A tyrosine on a helical face of the target, the DC-UbP/UBTD2 N-terminal domain-containing protein from vascular plants, is where the framework, CDR2 and CDR3 of the starting nanobody all meet. Every structure here is modelled, so each effect on binding is a prediction and not a measurement.

Target: MGCVGSTPAKGDGNAKKIRKPKPWKHPQPITKSELEQMRDEFWDTAPHYGGQKEIWDALRAAAAEPDLSQAQVIVDCAGVIVQNTDLTICYDERGAKYELPKYVLSEPTNMIRDN

Starting nanobody: ELQLVESGGGLVQAGGSLTVSCAASGDISSYRHLGWSRQAPGKERELVAEIMRYGAKFYADTVKGRFTISRDNAKNTLYLQMNSLKPEDTAMYYCAAGKGGPASNWAHWGQGTQVTVSG

A model of the two together, with the target as the first chain:
């Protein structure tokens, strides 16, 4: 069962296979604690600018999922329309646009240790 | 107290482009939210765009694809590049800054710069 709950399987409309962003450097080295704060600030703020709570929740869950095939199931079941295969640009069925910064999708190559 | 001063407004023909700037009197790098709002005559002020301190950008649906927000922390300046302007974009444009919380808690506002789009 690919999609659970009451929502029909909607992900078949966009067959693009998702992937992580290409390796990237943050302008400054950051710790995991700083990255977590950056991510939390983004996820707290973005829904105020539009889109649907269900889609934002699915994107947050997919971004946190280390298994790409499971992340694919999450976005497909929520009805996310993937424009960029690294998930940086997505849409919903109503046409709302969801832009995700790379730092919520992967770690930069220049992480440093906490402390 | 942080002071915000907008500039760069003016009259432009429909389809044209314009950049408005917001100069801050102090360090803007610690503000979680920097943004632009606008108010047309007889209408309520609406949020147009926001840039977060870590670079995430958000736009109102009415300006997506046409407007670009940016910040230069070294110059303490916020910019709004407006392309493909429409008469409906005619408004007073205000710069704003907020330290924390969701975007609705703006603490500092500029006096505005007028943008008029003739069609």
């Amino acid at each position: 069962m690919g999609c659970v709950g009451s929502t029909p399987a909607k992900g078949d409309g966009n067959a693009k296979k998702i992937r992580k962003p290409k390796p990237w450097k943050h302008p400054q080295p950051i710790t995991k604690s700083e990255l977590e704060q950056m991510r939390d600030e983004f996820w707290d703020t973005a829904p105020h600018y539009g889109g649907q709570k269900e889609i934002w929740d699915a994107l947050r869950a997919a971004a946190a999922e280390p298994d790409l095939s499971q992340a694919q199931v999450i976005v497909d079941c929520a009805g996310v329309i993937v424009q960029n295969t690294d998930l940086t640009i997505c849409y919903d069925e109503r046409g709302a646009k969801y832009e995700l910064p790379k730092y919520v999708l992967s770690e930069p190559t220049n992480m440093i240790r906490d402390n | 107290e942080l002071q915000l001063v907008e500039s760069g407004g003016g009259l432009v023909q429909a389809g044209g482009s314009l950049t408005v700037s917001c100069a801050a009197s102090g360090d803007i790098s610690s503000y979680r939210h920097l943004g632009w709002s606008r108010q047309a005559p007889g209408k309520e002020r609406e949020l147009v765009a926001e840039i977060m301190r870590y670079g995430a950008k958000f736009y109102a649906d009415t300006v997506k694809g046409r407007f670009t927000i940016s910040r230069d922390n070294a110059k303490n300046t916020l910019y709004l590049q407006m392309n493909s302007l429409k008469p409906e974009d005619t408004a007073m444009y205000y710069c704003a800054a907020g330290k924390g919380g969701p975007a609705s808690n703006w603490a500092h506002w500029g006096q505005g710069t007028q943008v008029t789009v003739s069609g």

Residues are numbered sequentially along each chain, not by an antibody scheme. That tyrosine, target Tyr49, touches binder Leu47, Glu50, Phe58 and Ala103. Nearby, target Glu41 meets binder Arg32, Met52, Arg53 and Tyr54. Each step changes the template, meaning the best binder so far.

Step 1. Binder Ala56 in CDR2 rests against target Phe42. Does changing alanine 56 to threonine make the binder less effective?

Result: No, it is predicted to be far more effective, and this variant becomes the template. Thr56 keeps the contact and adds a hydrogen bond to target Tyr103, the likely source of the gain. Binder Tyr54 also reaches target His26, although binder Met52 leaves target Thr45 and binder Arg53 loses its salt bridge to target Glu41.

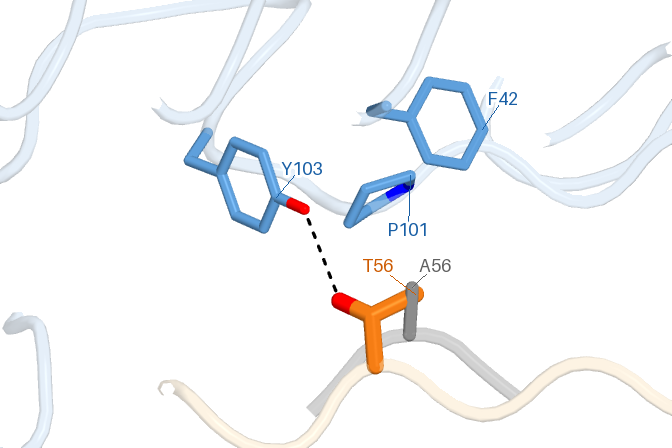
Alanine 56 to threonine, with the old side chain gray, the new one orange, and target Phe42, Pro101 and Tyr103 blue. In every panel, a dashed line is a polar contact in that particular model; the discussion ignores those that don't recur across predictions.

Step 2. Binder Phe58 in CDR2 lies against target Phe42, Thr45, Ala46 and Tyr49. Is binding stronger or weaker with phenylalanine 58 to tyrosine?

Result: Much weaker, by prediction, and the binder cannot be placed with confidence. The added hydroxyl probably fits poorly in this largely nonpolar patch.

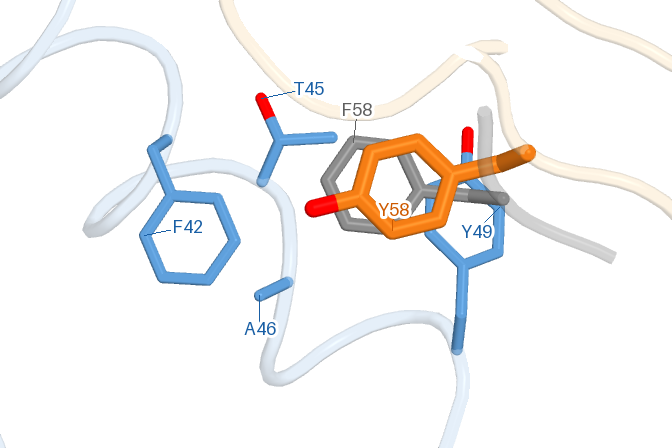
Phenylalanine 58 to tyrosine, beside target Phe42, Thr45, Ala46 and Tyr49.

Step 3. Binder His33 in CDR1 only grazes target Glu41 and Thr45. Can I order histidine 33 to tryptophan without worrying about losing binding?

Result: No, binding is expected to drop sharply. Trp33 finds no lasting contact, and binder Thr56 leaves target Phe42, though binder Arg53 regains its salt bridge. The larger ring may disturb the neighbouring loops.

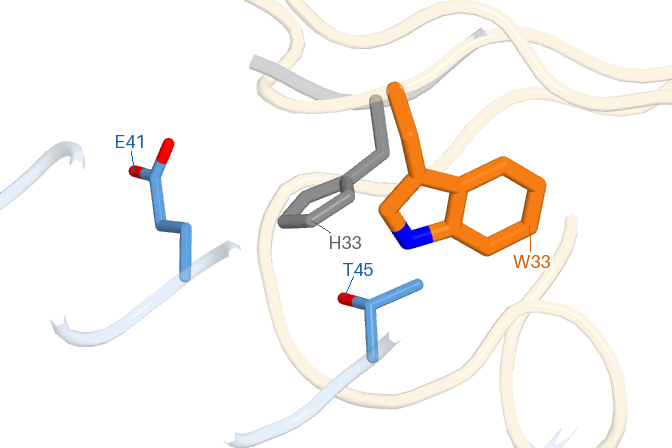
Histidine 33 to tryptophan, with target Glu41 and Thr45.

Step 4. Binder Phe58 still spans the patch from target Phe42 to Tyr49. Does phenylalanine 58 to tryptophan render the binder less effective?

Result: Yes, far less effective in the model, which yields no reliable pose. The double ring is probably too bulky for this space.

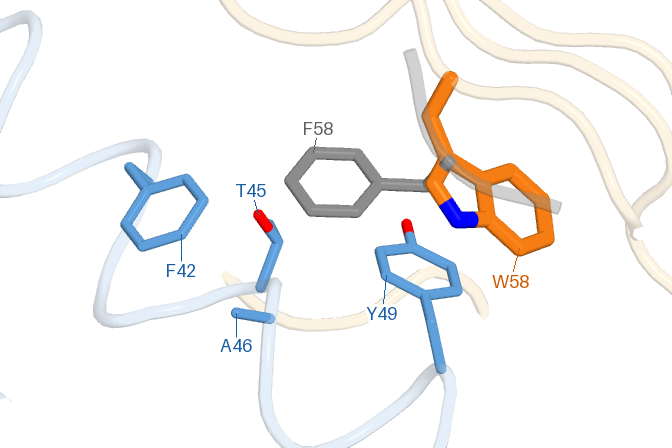
Phenylalanine 58 to tryptophan, beside target Phe42, Thr45, Ala46 and Tyr49.

Step 5. In the template, binder Arg53 in CDR2 has no stable partner, while Phe58 fills its patch. Which word fits binding after arginine 53 to lysine plus phenylalanine 58 to tyrosine: stronger or weaker?

Result: Weaker, by a large predicted margin, with no trustworthy pose. The tyrosine alone does similar harm, and the lysine does not rescue it.

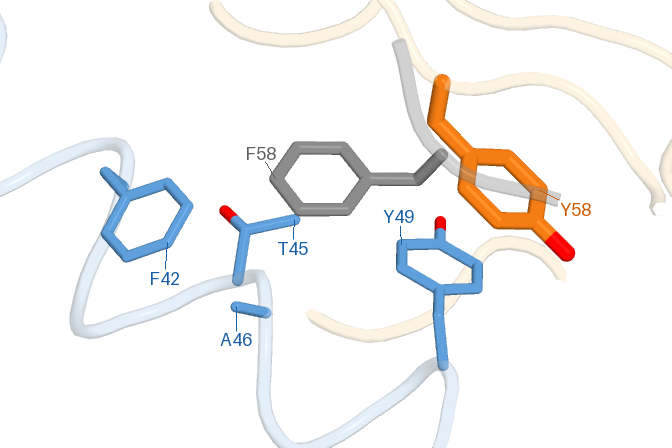
Phenylalanine 58 to tyrosine, one change of the pair, with target Phe42, Thr45, Ala46 and Tyr49.

Step 6. Binder Met52 in CDR2 leans on target Glu41 and Phe42. Can I order methionine 52 to tyrosine and expect to keep binding?

Result: Yes, predicted binding holds about steady, and the template stays. In a different pose, Tyr52 touches target Glu41 and Thr45 and hydrogen-bonds to target Tyr49. The new contacts seem to replace the old without adding much.

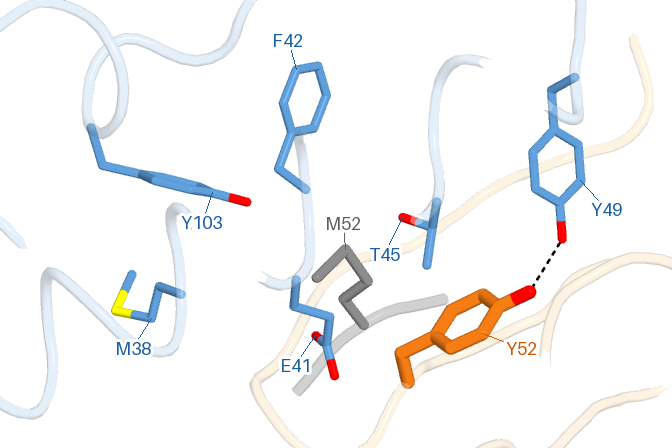
Methionine 52 to tyrosine, among target Glu41, Phe42, Thr45 and Tyr49.

Step 7. Binder Gly101 in CDR3 makes no consistent contact, whereas Phe58 sits against the target helix. Do phenylalanine 58 to tyrosine and glycine 101 to arginine together make the binder less effective?

Result: Yes, it is predicted to be far less effective, and its placement is uncertain. Tyr58 could account for the loss, so this says little about the arginine.

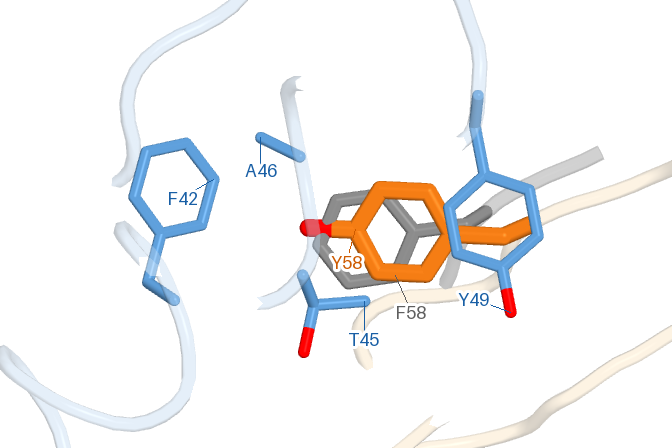
Phenylalanine 58 to tyrosine in this pair, near target Phe42, Thr45, Ala46 and Tyr49.

Step 8. Binder Met52 touches target Glu41 and Phe42, and binder Thr56 touches target Phe42 and bonds to Tyr103. Is binding stronger or weaker with methionine 52 to arginine plus threonine 56 to phenylalanine?

Result: Neither; it is computed to be about equal, so the template stays. The pose shifts, and Arg52 touches target Glu41 and Thr45 and hydrogen-bonds to Tyr49. Binder Phe56 spreads over target Glu41, Phe42, Thr45, Ala46 and Tyr49. This packing, with new backbone hydrogen bonds to target Glu41, may offset the loss of the threonine's bond and of binder Arg32's salt bridge.

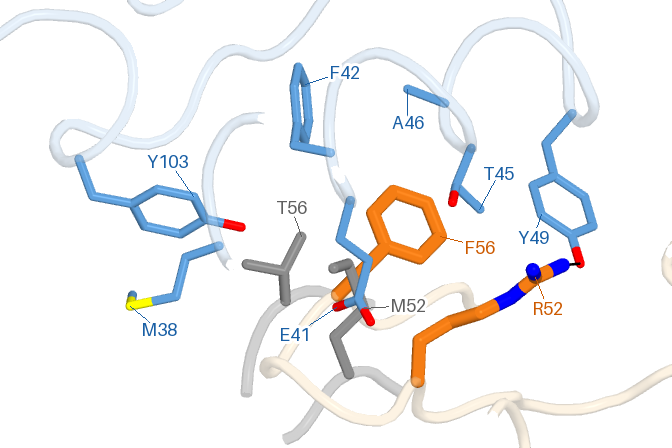
Methionine 52 to arginine and threonine 56 to phenylalanine, with target Glu41, Phe42, Thr45 and Tyr49.

Step 9. Binder Tyr54 in CDR2 contacts target His26 and Met38, and binder Thr56 contacts target Phe42 and Tyr103. Can I order tyrosine 54 to leucine with threonine 56 to tyrosine without risking binding?

Result: No, predicted binding falls steeply. Leu54 keeps only target Met38, while Tyr56 lies against target Phe42, Pro101 and Tyr103 without the hydrogen bond. Either change could be responsible.

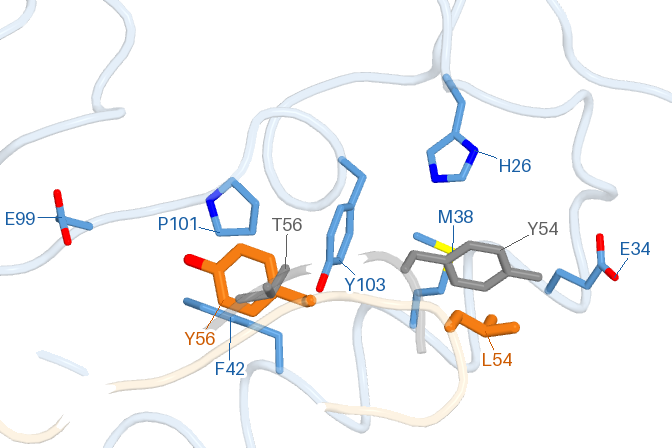
Tyrosine 54 to leucine and threonine 56 to tyrosine, with target His26, Met38, Phe42, Pro101 and Tyr103.

Step 10. Binder Thr56 sits by target Phe42 and hydrogen-bonds to target Tyr103. Does threonine 56 to isoleucine leave the binder less effective?

Result: Yes, far less effective, by prediction. Ile56 touches target Phe42 and Pro101 but makes no bond to Tyr103, and binder Met52 slips off target Phe42. Isoleucine branches like threonine but lacks the hydroxyl, which suggests that the hydrogen bond matters more in this pose than added nonpolar surface.

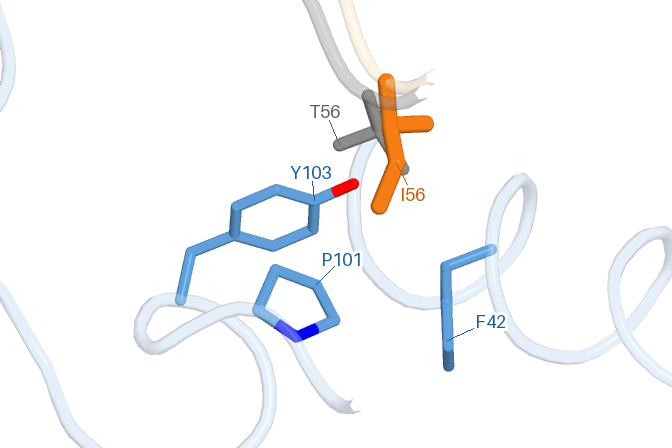
Threonine 56 to isoleucine, beside target Phe42, Pro101 and Tyr103.

Step 11. Binder Glu50 in CDR2 hydrogen-bonds to target Tyr49, which binder Phe58 also touches. Pick the word for binding after glutamate 50 to lysine and phenylalanine 58 to leucine: stronger or weaker?

Result: Much weaker in the model, with no dependable pose. Lysine cannot accept a hydrogen bond as glutamate does, and leucine lacks the flat ring, but the two effects cannot be separated.

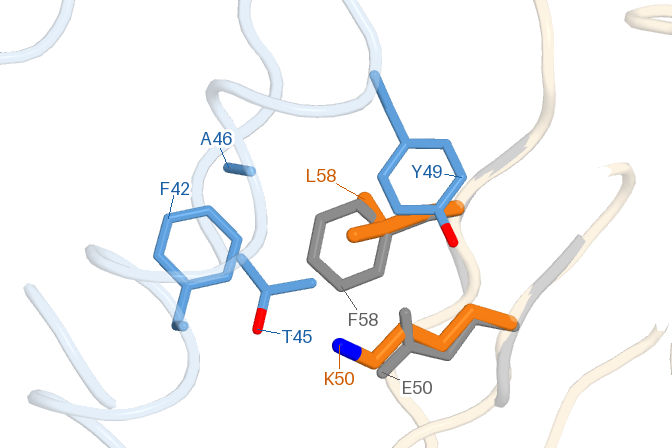
Glutamate 50 to lysine and phenylalanine 58 to leucine, laid onto the template's pose by target Phe42, Thr45, Ala46 and Tyr49.

Step 12. Binder Ala103 in CDR3 has no regular contact in this template, and Phe58 occupies its usual patch. Can I safely order phenylalanine 58 to tyrosine with alanine 103 to proline?

Result: No, a large drop in binding is expected, and the model settles on no clear pose. This resembles Tyr58 alone, leaving the proline's effect unknown.

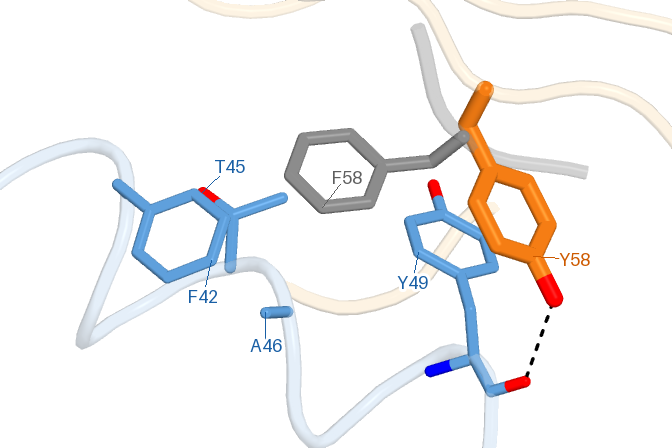
The phenylalanine 58 to tyrosine change, with target Phe42, Thr45, Ala46 and Tyr49.

Step 13. Binder Arg32 in CDR1 hydrogen-bonds to target Gln37 and forms a salt bridge with target Glu41, while binder Lys99 in CDR3 has no lasting contact. Do arginine 32 to lysine and lysine 99 to glutamate make the binder less effective?

Result: No, it is predicted to be more effective, and both changes join Thr56 in the template. Lys32 merely touches target Glu41, Glu99 finds no stable partner, and binder Thr56 leaves target Phe42. These contacts do not explain the gain, and neither change can be credited alone.

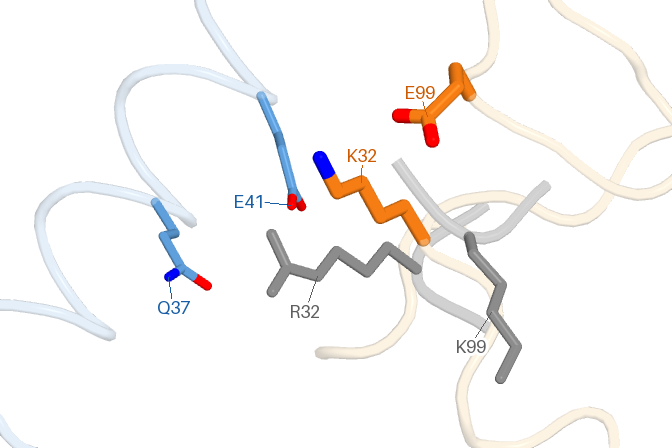
Arginine 32 to lysine and lysine 99 to glutamate, with target Gln37 and Glu41.

Step 14. Binder Arg53 now hydrogen-bonds to target Gln37 and forms a salt bridge with target Glu41, and binder Phe58 keeps its patch. On this template, is binding stronger or weaker with arginine 53 to lysine plus phenylalanine 58 to tyrosine?

Result: Weaker, by prediction. In a shifted pose, Lys53 makes only a backbone hydrogen bond to target Glu41. Tyr58 hydrogen-bonds to target Thr45 and the Ala46 backbone but leaves Phe42, and binder Leu47 parts from target Tyr49. The new bonds apparently fail to repay the lost packing and salt bridge.

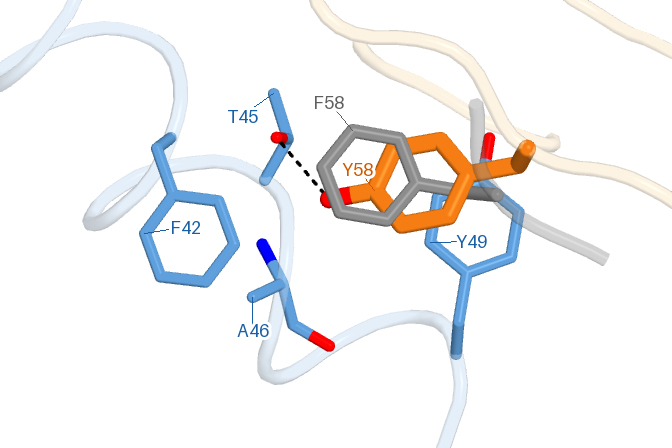
Phenylalanine 58 to tyrosine within this pair, by target Phe42, Thr45, Ala46 and Tyr49.

Step 15. Binder Phe58 covers target Phe42, Thr45, Ala46 and Tyr49. Can I order phenylalanine 58 to tyrosine alone on this template without losing binding?

Result: No, modelled binding drops heavily. Tyr58 retains only target Tyr49, and binder Glu50 loses target Thr45. The hydroxyl probably keeps the ring from seating fully.

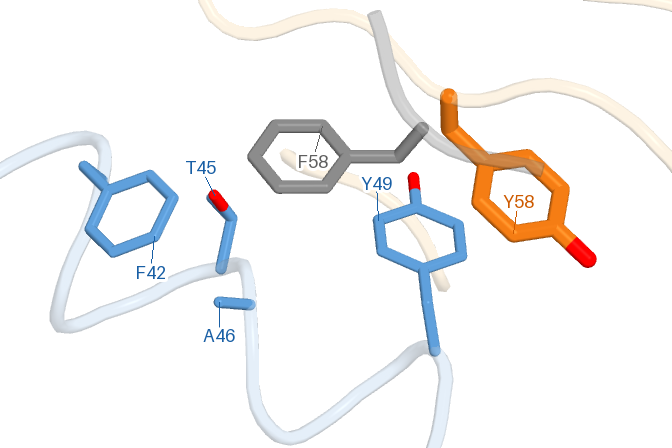
Phenylalanine 58 to tyrosine alone, with target Phe42, Thr45, Ala46 and Tyr49.

Step 16. Binder Met52 still rests on target Glu41 and Phe42. Does methionine 52 to leucine render the binder less effective?

Result: No; it is predicted to be about equally effective, and the template stays. Leu52 touches only target Glu41. Binder Thr56 regains target Phe42, while binder His33 and Glu50 lose target Thr45. Position 52 appears tolerant of varied side chains.

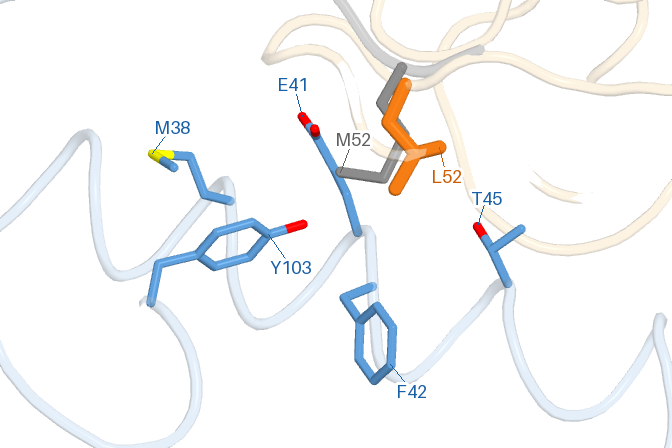
Methionine 52 to leucine, among target Met38, Glu41, Phe42, Thr45 and Tyr103.

Step 17. Binder Ala103 still lacks a consistent target partner. Is binding stronger or weaker with alanine 103 to proline?

Result: Weaker, as computed. Pro103 meets target His48, but binder Pro102 loses that contact. Binder His33 and Glu50 leave target Thr45, though binder Thr56 regains target Phe42. Consecutive prolines may constrain CDR3 unfavorably.

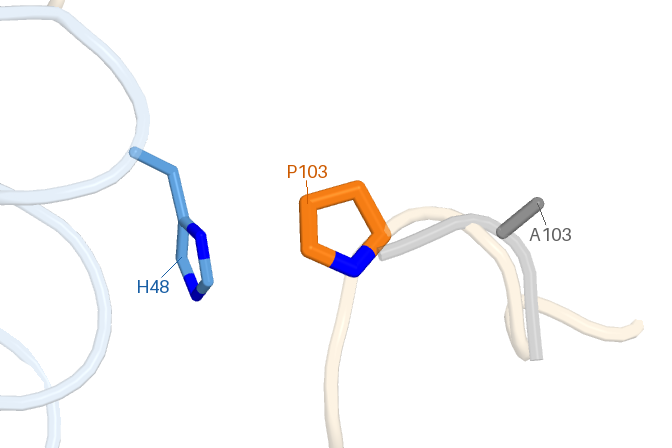
Alanine 103 to proline, beside target His48.

Step 18. Binder Gly101 just brushes target His48. Can I order glycine 101 to arginine without worrying about binding?

Result: No, binding is predicted to fall greatly. Arg101 lies against target His48, and binder Met52 and Thr56 gain contacts, but binder Pro102 loses target His48 and binder Glu50 loses target Thr45. The long side chain may distort the loop.

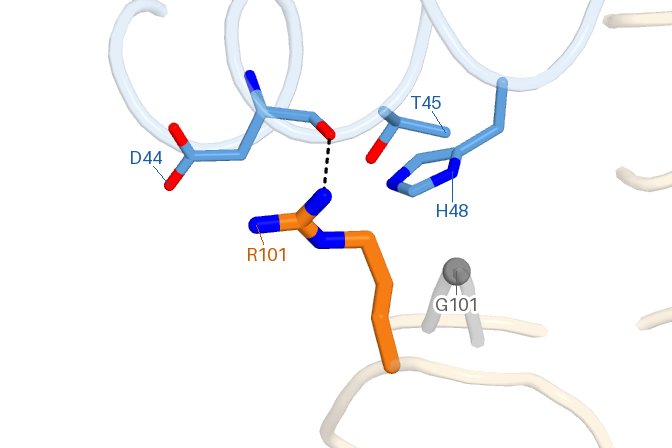
Glycine 101 to arginine, near target Asp44, Thr45 and His48.

Step 19. Binder Gly101, with no side chain, only skims target His48. Does glycine 101 to threonine make the binder less effective?

Result: Yes, less effective in the model. Thr101 touches target His48 and binder Thr56 regains target Phe42, so contacts do not explain the loss. Since arginine also does harm, the loop may need glycine's small size or flexibility.

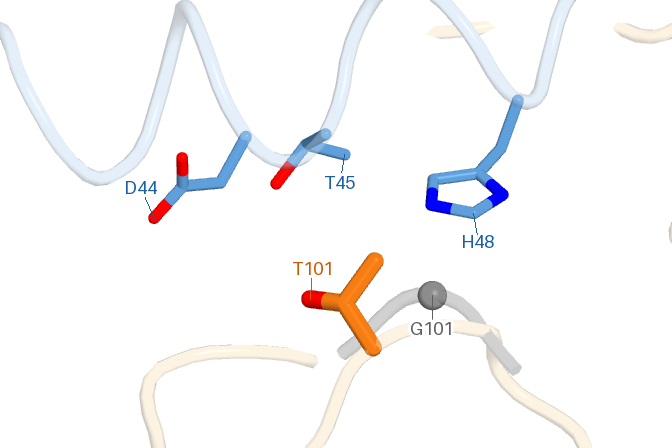
Glycine 101 to threonine, near target Asp44, Thr45 and His48.

The best design overall comes from step 13 and carries alanine 56 to threonine, arginine 32 to lysine and lysine 99 to glutamate. It is predicted to bind far better than the starting nanobody, with moderate confidence in the modelled interface.

Final nanobody: ELQLVESGGGLVQAGGSLTVSCAASGDISSYKHLGWSRQAPGKERELVAEIMRYGTKFYADTVKGRFTISRDNAKNTLYLQMNSLKPEDTAMYYCAAGEGGPASNWAHWGQGTQVTVSG

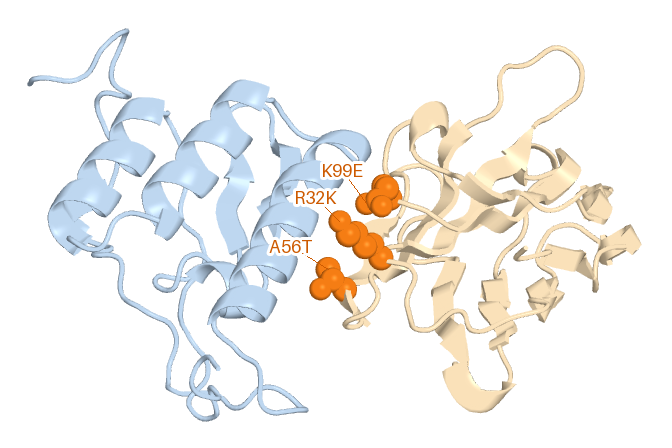
The whole final complex, with the target pale blue, the binder pale orange and the side chains that differ from the start as orange spheres.

For this target, the predictions favor an interface carried mainly by CDR2. Binder position 58 calls for phenylalanine, whose plain ring covers target Phe42, Thr45, Ala46 and Tyr49. Position 56 does best with threonine, small and able to hydrogen-bond to target Tyr103. A larger residue there breaks even only as phenylalanine paired with Arg52, in a shifted pose.

Around this core, the favored design keeps binder Glu50 and Leu47 against target Tyr49, binder Arg53 paired with target Glu41, and binder Tyr54 on target Met38, although none of these is tested alone. Binder Lys32 and Glu99 are favored as a pair, and position 52 accepts methionine, leucine or tyrosine about equally.

The predictions argue against tyrosine or tryptophan at binder position 58, isoleucine at 56, tryptophan at 33, arginine or threonine at 101, and proline at 103. A new contact alone is no assurance of better predicted binding.